Q: The target is a putative phosphoglycerate mutase from Gammaproteobacteria, and the binder is a 63-residue minibinder. All structures and binding outcomes discussed here come from a structure prediction model, not from a laboratory test.
Target sequence: MAQFYLVRHGQASFGTDNYDRLSELGHQQARWLGEYFAERDMGFDALVCGDLVRHRETGAGICEGLGVALPEDIQSGLNEFDFQSLVNAYLAQHPDQVPSEGAPVAAFYKALKTAMKHWRMDTLTGDLPESWQGFSDRVAAARDHIQQQYNDKDRLLIVSSGGAMAMFIKHILGASDEAVVELNLQIRNSSVSHGFFNQKVVRMASFNNVPHLDRPDRFDAITYY
Starting binder sequence: MTRQEKLEANLAALEELVRQGKLTIEQIHAVKFIRAMVESPALSNARKDSFVRAQKDVLKELQ

In silico complex, binder last:
């Protein structure tokens, strides 16, 4: 069976106008992951990634650490969902579910999950770029492309974002839509989820590993943004 | 100093708490949601500033 190594992009530039670019640490996380693969004599036959700048920069960093270039397969189906549009619709349509300004920080974490629930349940209207089902379908289409394009001996490096990766994993496991939300919220920057596939099946072996960061001198490099 | 400049300064201070690496996973996601609220046209600038200022203080007290 072919193999996939599904990677969340490195740390983004949080708190800037240019979130779709990696931070310095994000570039380093990607380079460390490539070096980790190289140290284990792991090679890849292609880099499949979303079309976002942070996806491409992560792929480039991993290839730098590997010391090779890989054939690129850009799949916009692996792009993240539009979180900003979701929050805009939620605030406009459910103002009574917005925490008070001084509420405990946990209330805002709950509000995030509530906003996602409205999207899953198709109870948001207005200018959303895609429905939950549309998001689910495009991730499934990217998986279908991968299953059709690559052969039994191929090893793929796949770079995406937490939401799209959680949806990809949901399709593998037959998990609930609620599980997509919970998986997304746990996925670490530059983490690796590993599995196997052929033209008929996709199987998962492991989830959300950061072996390149699991060192005493790199614990501060484990991030979630 | 304009209202917008004051809002941006308060938001930058809140985001610095994230970069300090001492927040829990839940707290990091909460700040990401608050940032998305501040970027939203659905809130007035006065409400955006109130949210960011209050939550900056809440998170600092948890440090």
């Amino acid at each position: 069976m072919a193999q996939f190594y599904l990677v969340r992009h490195g740390q983004a530039s949080f708190g800037t106008d240019n979130y779709d670019r990696l931070s310095e640490l994000g570039h380093q996380q990607a380079r460390w992951l490539g070096e980790y693969f190289a140290e284990r004599d792991m090679g890849f036959d292609a880099l499949v990634c979303g079309d976002l700048v942070r996806h491409r920069e992560t792929g480039a960093g991993i290839c730098e650490g590997l010391g090779v270039a890989l054939p690129e397969d850009i799949q916009s189906g692996l792009n993240e969902f539009d979180f900003q549009s979701l929050v805009n619709a939620y605030l406009a349509q459910h103002p009574d579910q917005v925490p008070s300004e001084g509420a405990p920080v946990a209330a805002f974490y709950k509000a995030l999950k509530t906003a996602m629930k409205h999207w899953r349940m198709d109870t948001l209207t207005g200018d959303l770029p895609e429905s939950w089902q549309g998001f689910s379908d495009r991730v499934a289409a990217a998986r279908d492309h991968i299953q059709q394009q690559y052969n039994d001996k191929d090893r793929l490096l796949i770079v995406s974002s937490g939401g799209a990766m959680a949806m990809f994993i949901k399709h593998i496991l037959g998990a609930s839509d609620e599980a997509v939300v919970e998986l997304n919220l746990q996925i670490r920057n530059s983490s690796v989820s590993h599995g196997f596939f052929n033209q008929k099946v996709v199987r998962m072996a492991s989830f959300n590993n950061v072996p390149h960061l699991d060192r005493p001198d790199r614990f501060d490099a484990i991030t979630y943004y | 100093m304009t209202r917008q400049e004051k809002l941006e300064a308060n938001l930058a201070a809140l985001e610095e708490l994230v970069r300090q690496g001492k927040l829990t996973i839940e707290q990091i996601h909460a700040v990401k949601f608050i940032r998305a609220m501040v970027e939203s046209p659905a809130l007035s600038n006065a409400r955006k500033d109130s949210f960011v200022r209050a939550q900056k203080d809440v998170l600092k007290e948890l440090q």
The first step is E26A/M37Q, with both substitutions on the binder's helix 2. E26 rests against the target's Y109, and M37 against the target's L91 and F108. What's the predicted binding outcome of E26A/M37Q?

A: A large reduction. The model finds no dependable placement for this variant on the target, so there are no new contacts to read. One plausible reason is that Q37 puts a polar group where M37 had greasy neighbors, but E26A came with it and the two effects can't be separated. The parent sequence stays as it was.

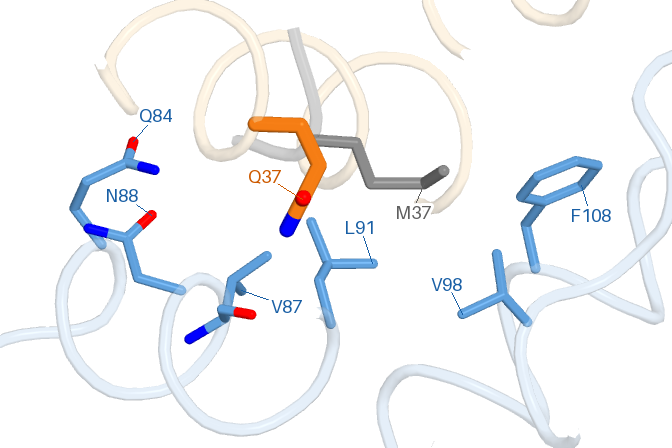
Close-up of M37Q laid onto the earlier design's pose, with the old side chain gray, the new one orange and target residues including L91, V98 and F108 blue. Dashes in these pictures mark polar contacts in a single prediction; the discussion ignores those that don't recur across predictions.

Q: Next is V31Y/S40D. V31, on helix 2, sits against the target's F14. S40, in the loop after that helix, hydrogen-bonds to the target's N88. Assume V31Y/S40D were introduced. Is binding to the target predicted to drop?

A: Yes, it's predicted to drop, and by a lot. Again the model can't settle the binder on the target. Tyrosine is much bulkier than valine, and aspartate brings a negative charge that serine lacks; either could be at fault, and this step doesn't say which. Neither substitution is kept.

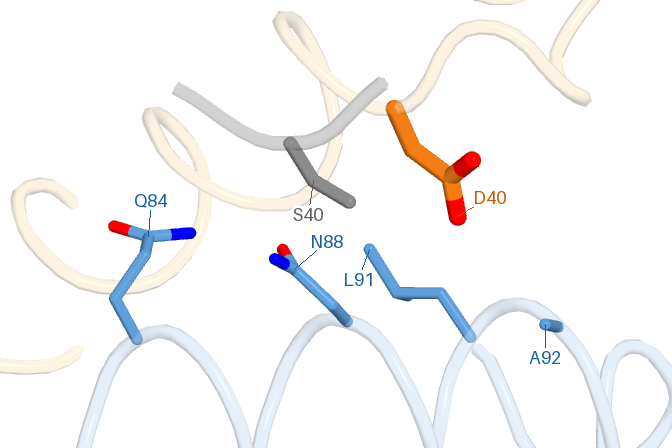
Close-up of S40D laid onto the earlier design's pose, with the target's Q84, N88, L91 and A92.

Q: Now V31L alone, at the same helix 2 position facing the target's F14. Suppose someone swapped in V31L. Would that be an upgrade for predicted binding?

A: No, more of a wash. L31 itself has no lasting contact with the target. Instead, the binder's L11 and L14 move against F14, while E15, V18 and R19 lose their contacts with it. One greasy side chain has replaced another, and F14 still has greasy partners, which may be why little changes. The parent sequence keeps V31.

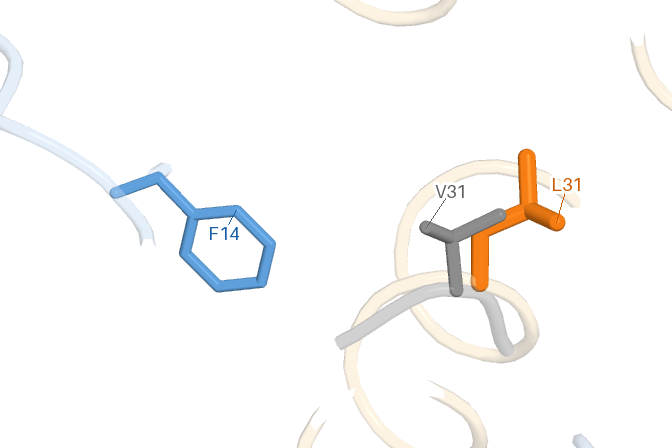
Close-up of V31L beside the target's F14.

Q: The next step is E26S/F33D, both on helix 2. E26 touches the target's Y109. F33 is buried among the target's V87, Y90, F108, A111 and L112. Would the E26S/F33D variant be predicted to bind the target less well than the parent sequence?

A: Yes, far less well. The model gives no reliable placement for it. The likely reason is that D33 puts a negative charge into a pocket lined mostly with greasy and aromatic side chains, though E26S changed too and its share is unknown. Both substitutions are dropped.

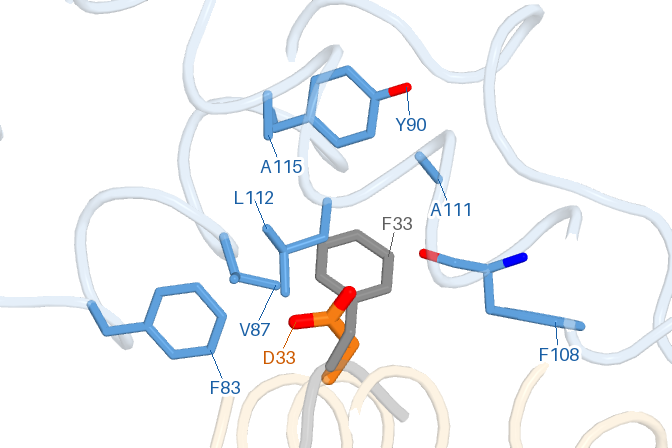
Close-up of F33D laid onto the earlier design's pose, with target residues including V87, Y90, F108 and L112.

Q: M37A/E39Q stays near the end of helix 2. M37 lies against the target's L91 and F108, while E39 only grazes the target's Q84. How would M37A/E39Q change the predicted interaction with the target?

A: It would strengthen it, plainly. A37 makes only slight contact with V87 and L91, and Q39 still just grazes Q84. The gains are elsewhere: the binder's S40 rests on N88, L43 reaches V98, and the R47 side chain hydrogen-bonds to the backbone of P95. Perhaps the smaller alanine lets the neighboring residues settle closer, but the pair was changed together, so neither gets sole credit. Both are carried forward in the parent sequence.

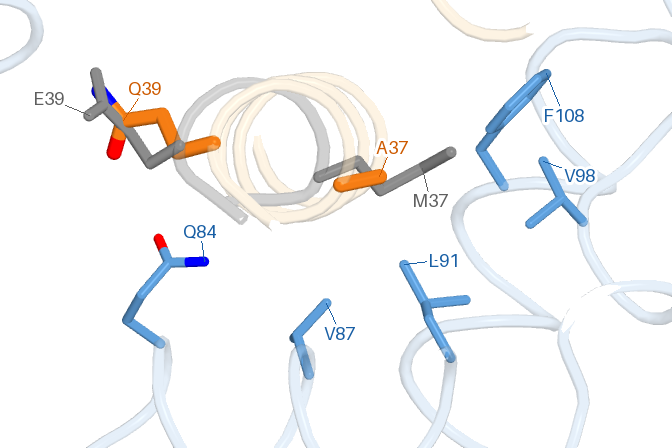
Close-up of M37A/E39Q, with the target's Q84, V87, L91, V98 and F108.

Q: F51M/Q55S moves to helix 3. F51 touches the target's V98 and F108. The Q55 side chain hydrogen-bonds to the backbone of the target's A103 and also meets V105 and F108. Does the F51M/Q55S variant represent an improvement in predicted binding?

A: No, a clear regression. M51 keeps F108 but loses V98, and S55 only brushes V105 and F108, without the hydrogen bond. Serine's shorter side chain probably can't replace what glutamine did, but the aromatic ring at 51 is gone as well, so the blame may be shared. The parent sequence keeps F51 and Q55.

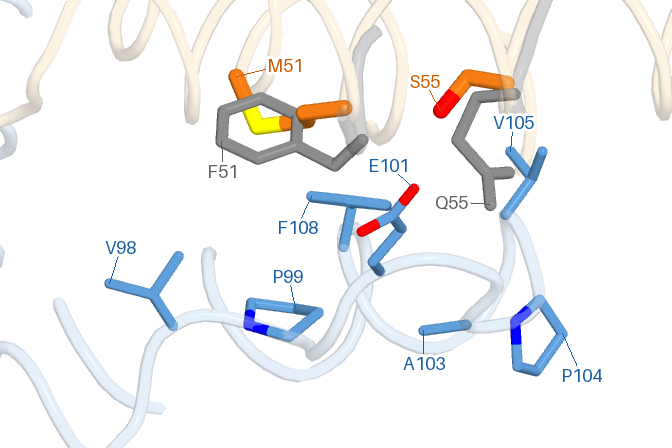
Close-up of F51M/Q55S, with target residues including V98, A103, V105 and F108.

Q: K32G is a single substitution on helix 2. K32 lies against the target's F14, and its side chain hydrogen-bonds to the backbone of Y224, but it also sits close to R8, another positive charge on the target. What's the predicted binding outcome of K32G?

A: A plain improvement, even though the hydrogen bond is lost and G32 makes only slight contact with F83. On helix 3, the binder's R53 now meets E101 and A54 meets S100. Relief from the repulsion between K32 and R8 is a reasonable explanation. K32G joins M37A/E39Q in the parent sequence.

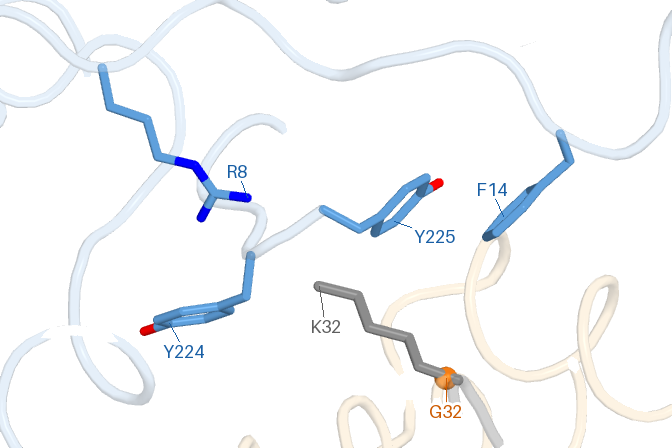
Close-up of K32G, with the target's R8, F14, Y224 and Y225.

Q: Q39Y revisits the end of helix 2, where Q39 just grazes the target's Q84. Assume Q39Y were introduced. Is binding to the target predicted to drop?

A: No, it's predicted to stay level. Y39 touches Q84 as lightly as glutamine did. A position with so little contact probably has little influence, whichever side chain it carries. Q39 stays.

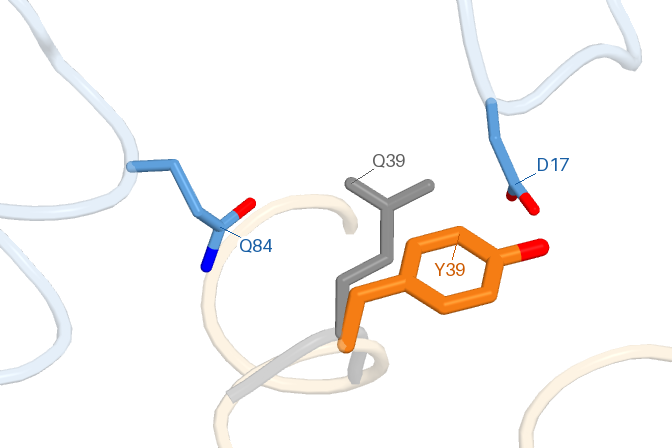
Close-up of Q39Y, with the target's D17 and Q84.

Q: S40G tests the loop residue by itself. S40 hydrogen-bonds to the target's N88. Suppose someone swapped in S40G. Would that be an upgrade for predicted binding?

A: No, it's a wash. G40 has no side chain to make that hydrogen bond and only skims Q84 and N88. Meanwhile the binder's F33 reaches L91, L43 touches V98, and R47 forms a salt bridge with D96. These gains may offset the loss. The parent sequence keeps S40.

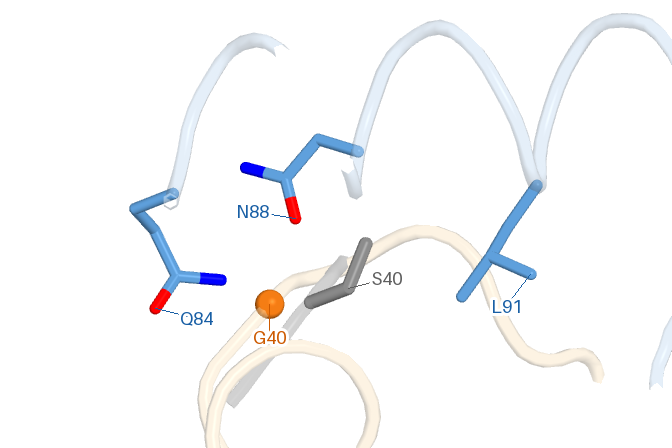
Close-up of S40G, with the target's Q84, N88 and L91.

Q: I25G/P41E pairs the start of helix 2 with the loop after it. I25 rests on the target's Y224, and P41 barely meets N88. Would the I25G/P41E variant be predicted to bind the target less well than the parent sequence?

A: Yes, much less well, with no trustworthy placement on the target. Glycine removes the greasy side chain that met Y224, a likely part of the problem. P41E adds a charge in the same step, so its contribution stays open. Both are rejected.

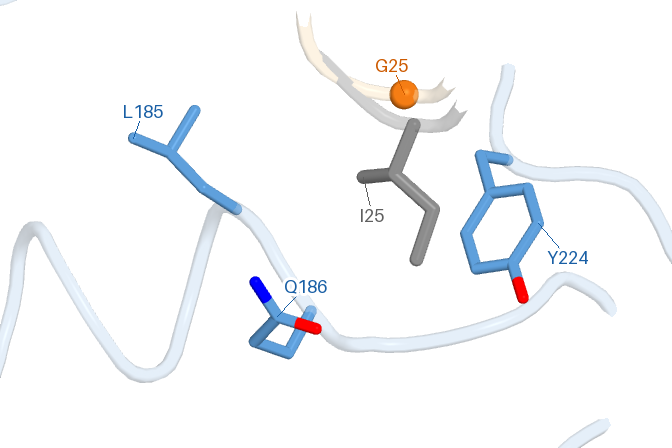
Close-up of I25G laid onto the earlier design's pose, with the target's L185, Q186 and Y224.

Q: I25V/A37M keeps position 25 greasy and puts methionine back at 37. I25 touches the target's Y224, and A37 makes slight contact with V87 and L91. How would I25V/A37M change the predicted interaction with the target?

A: It likely wouldn't change it. V25 still sits on Y224, and M37 gains L91, V98 and F108, while the binder's F51 loses V98. M37 may simply be taking over surface that F51 had covered. The parent sequence keeps I25 and A37.

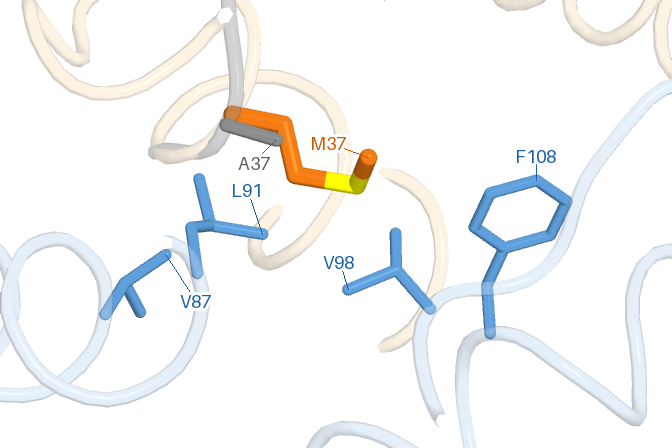
Close-up of A37M, with the target's V87, L91, V98 and F108.

Q: A30G trims a helix 2 residue that rests on the target's F108 and Y109. Does the A30G variant represent an improvement in predicted binding?

A: No; predicted binding is neither better nor worse. G30 has only faint contact with V105, F108 and Y109. Alanine's side chain is a single methyl group, so there was probably little to lose. A30 stays.

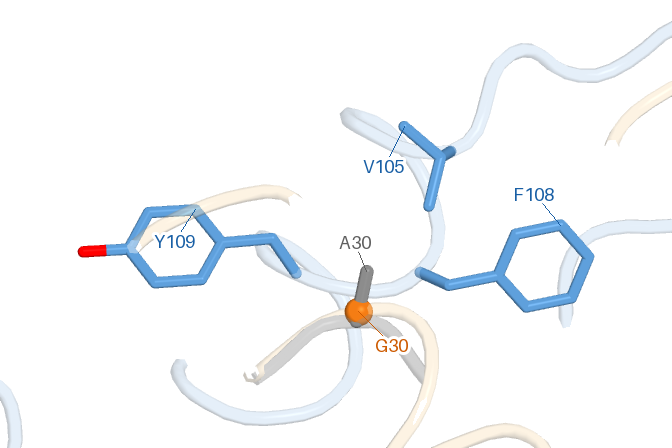
Close-up of A30G, with the target's V105, F108 and Y109.

Q: E15F is on helix 1, where E15 lies against the target's F14. What's the predicted binding outcome of E15F?

A: No meaningful shift. F15 also lies against F14. Two aromatic rings can pair well, but the contacts don't show why that brings no gain here. The parent sequence keeps E15.

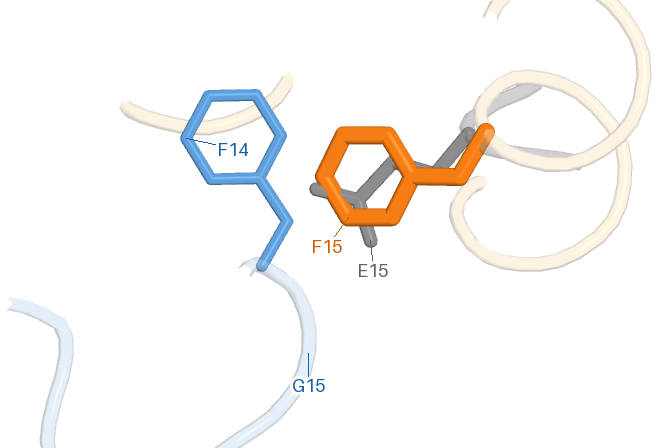
Close-up of E15F, with the target's F14 and G15.

Q: V18A/G32Q joins helix 1 and helix 2. V18 touches the target's F14 and Y225, and G32 only grazes F83. Assume V18A/G32Q were introduced. Is binding to the target predicted to drop?

A: No, it's predicted to hold level. A18 keeps F14 but loses Y225, while Q32 now rests on F14 and the binder's I28 picks up Y225. The contacts seem to be shared out differently rather than lost. Q32 is also uncharged, so it doesn't bring back the repulsion with R8. Neither substitution is adopted.

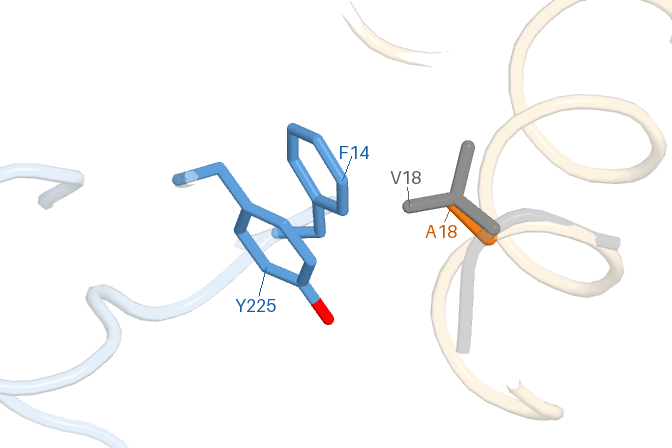
Close-up of V18A, with the target's F14 and Y225.

Q: H29N/R35F is on helix 2. H29 sits against the target's Y109 and L185, and its side chain hydrogen-bonds to the backbone of L185. R35 only just meets G15. Suppose someone swapped in H29N/R35F. Would that be an upgrade for predicted binding?

A: No, a severe downgrade. N29 still touches Y109 and L185 but loses the hydrogen bond. F35 settles on F14, where the binder's E15 and V18 lose their places, and R47 loses its hydrogen bond to P95. The missing bond at 29 and the crowding at F14 are both credible causes, and they can't be told apart. H29 and R35 remain.

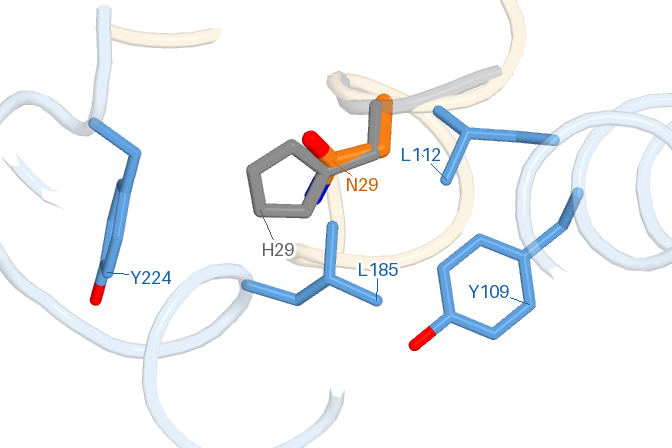
Close-up of H29N, with the target's Y109, L112, L185 and Y224.

Q: V18W/A30Y enlarges two positions. V18, on helix 1, meets the target's F14 and Y225; A30, on helix 2, meets F108 and Y109. Would the V18W/A30Y variant be predicted to bind the target less well than the parent sequence?

A: Yes, far less well, although W18 and Y30 keep all of those contacts and Y30 adds V105. On helix 3, the binder's E61 and L62 lose their hold on V105. The added bulk may push the binder out of its earlier fit, but which residue does more harm is unknown. Both are discarded.

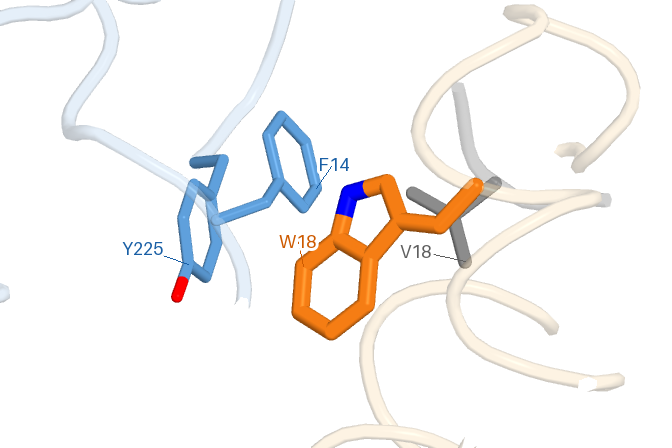
Close-up of V18W, with the target's F14 and Y225.

Q: E15M returns to helix 1 and the residue against the target's F14. How would E15M change the predicted interaction with the target?

A: It likely wouldn't change it. M15 rests on F14 just as E15 does. With acidic, aromatic and now flexible greasy side chains all coming out level, this position seems undemanding. E15 stays in the parent sequence.

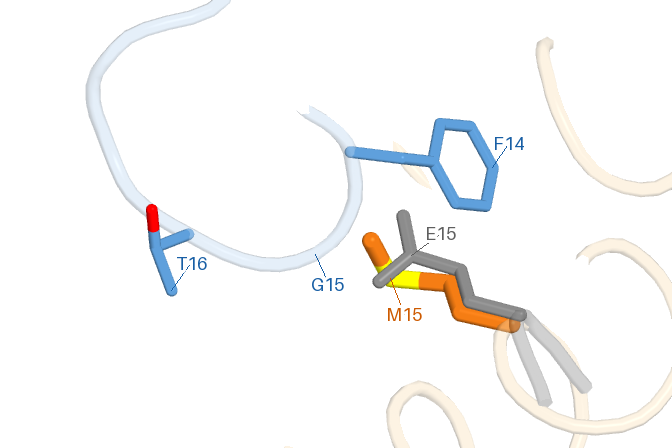
Close-up of E15M, with the target's F14, G15 and T16.

Q: S40F/A42M changes the loop after helix 2. S40 hydrogen-bonds to the target's N88, and A42 touches L91 and A92. Does the S40F/A42M variant represent an improvement in predicted binding?

A: No; it comes out level. F40 covers N88, L91 and A92, while M42 has no lasting contact, and R47 loses its hydrogen bond to P95. F40 appears to take over the surface A42 had touched, so the exchange roughly balances. The parent sequence is unchanged.

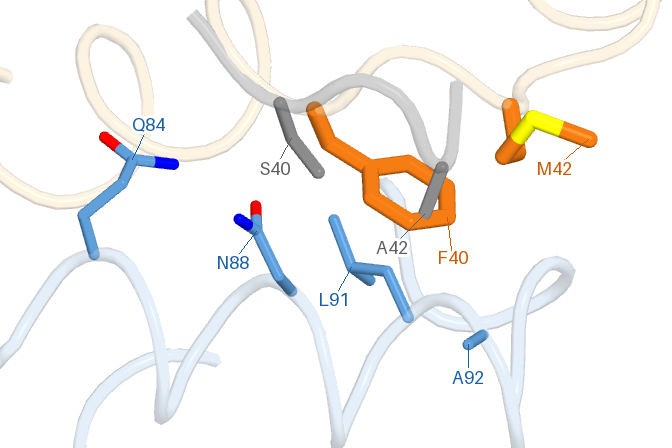
Close-up of S40F/A42M, with the target's Q84, N88, L91 and A92.

Q: Which sequence is the overall best, and what does this target want from a binder?

A: The best is the starting design with K32G, M37A and E39Q, predicted to bind far better than the start.
Best binder sequence: MTRQEKLEANLAALEELVRQGKLTIEQIHAVGFIRAAVQSPALSNARKDSFVRAQKDVLKELQ

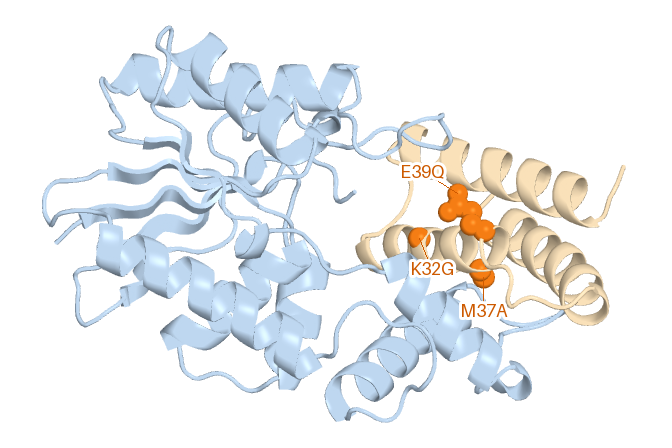
The whole final complex, with the target pale blue, the binder pale orange and the side chains that differ from the start shown as orange spheres.

The predictions favor a greasy helix 2. F33 fills the pocket formed by the target's V87, Y90, F108, A111 and L112, and a charge there is best avoided, though F33D was tried only alongside E26S. Position 25 wants a greasy side chain against Y224: valine held level, while glycine, paired with P41E, did not. H29 is worth keeping for its contacts with Y109 and L185, with the doubt that R35F accompanied its only replacement.

Near the target's R8, an uncharged residue at 32 is favored over lysine. Position 37 accepts alanine or methionine, but glutamine there was part of a failed pair. On helix 3, F51 and Q55 look valuable together, and R53 suits the acidic E101.

Other positions are forgiving. Position 15 takes glutamate, phenylalanine or methionine, 39 takes glutamine or tyrosine, and 30 takes alanine or glycine. Position 31 accepts leucine, and 40 accepts glycine. Large aromatics at 18 and 30 together, or tyrosine at 31 with aspartate at 40, are combinations to avoid.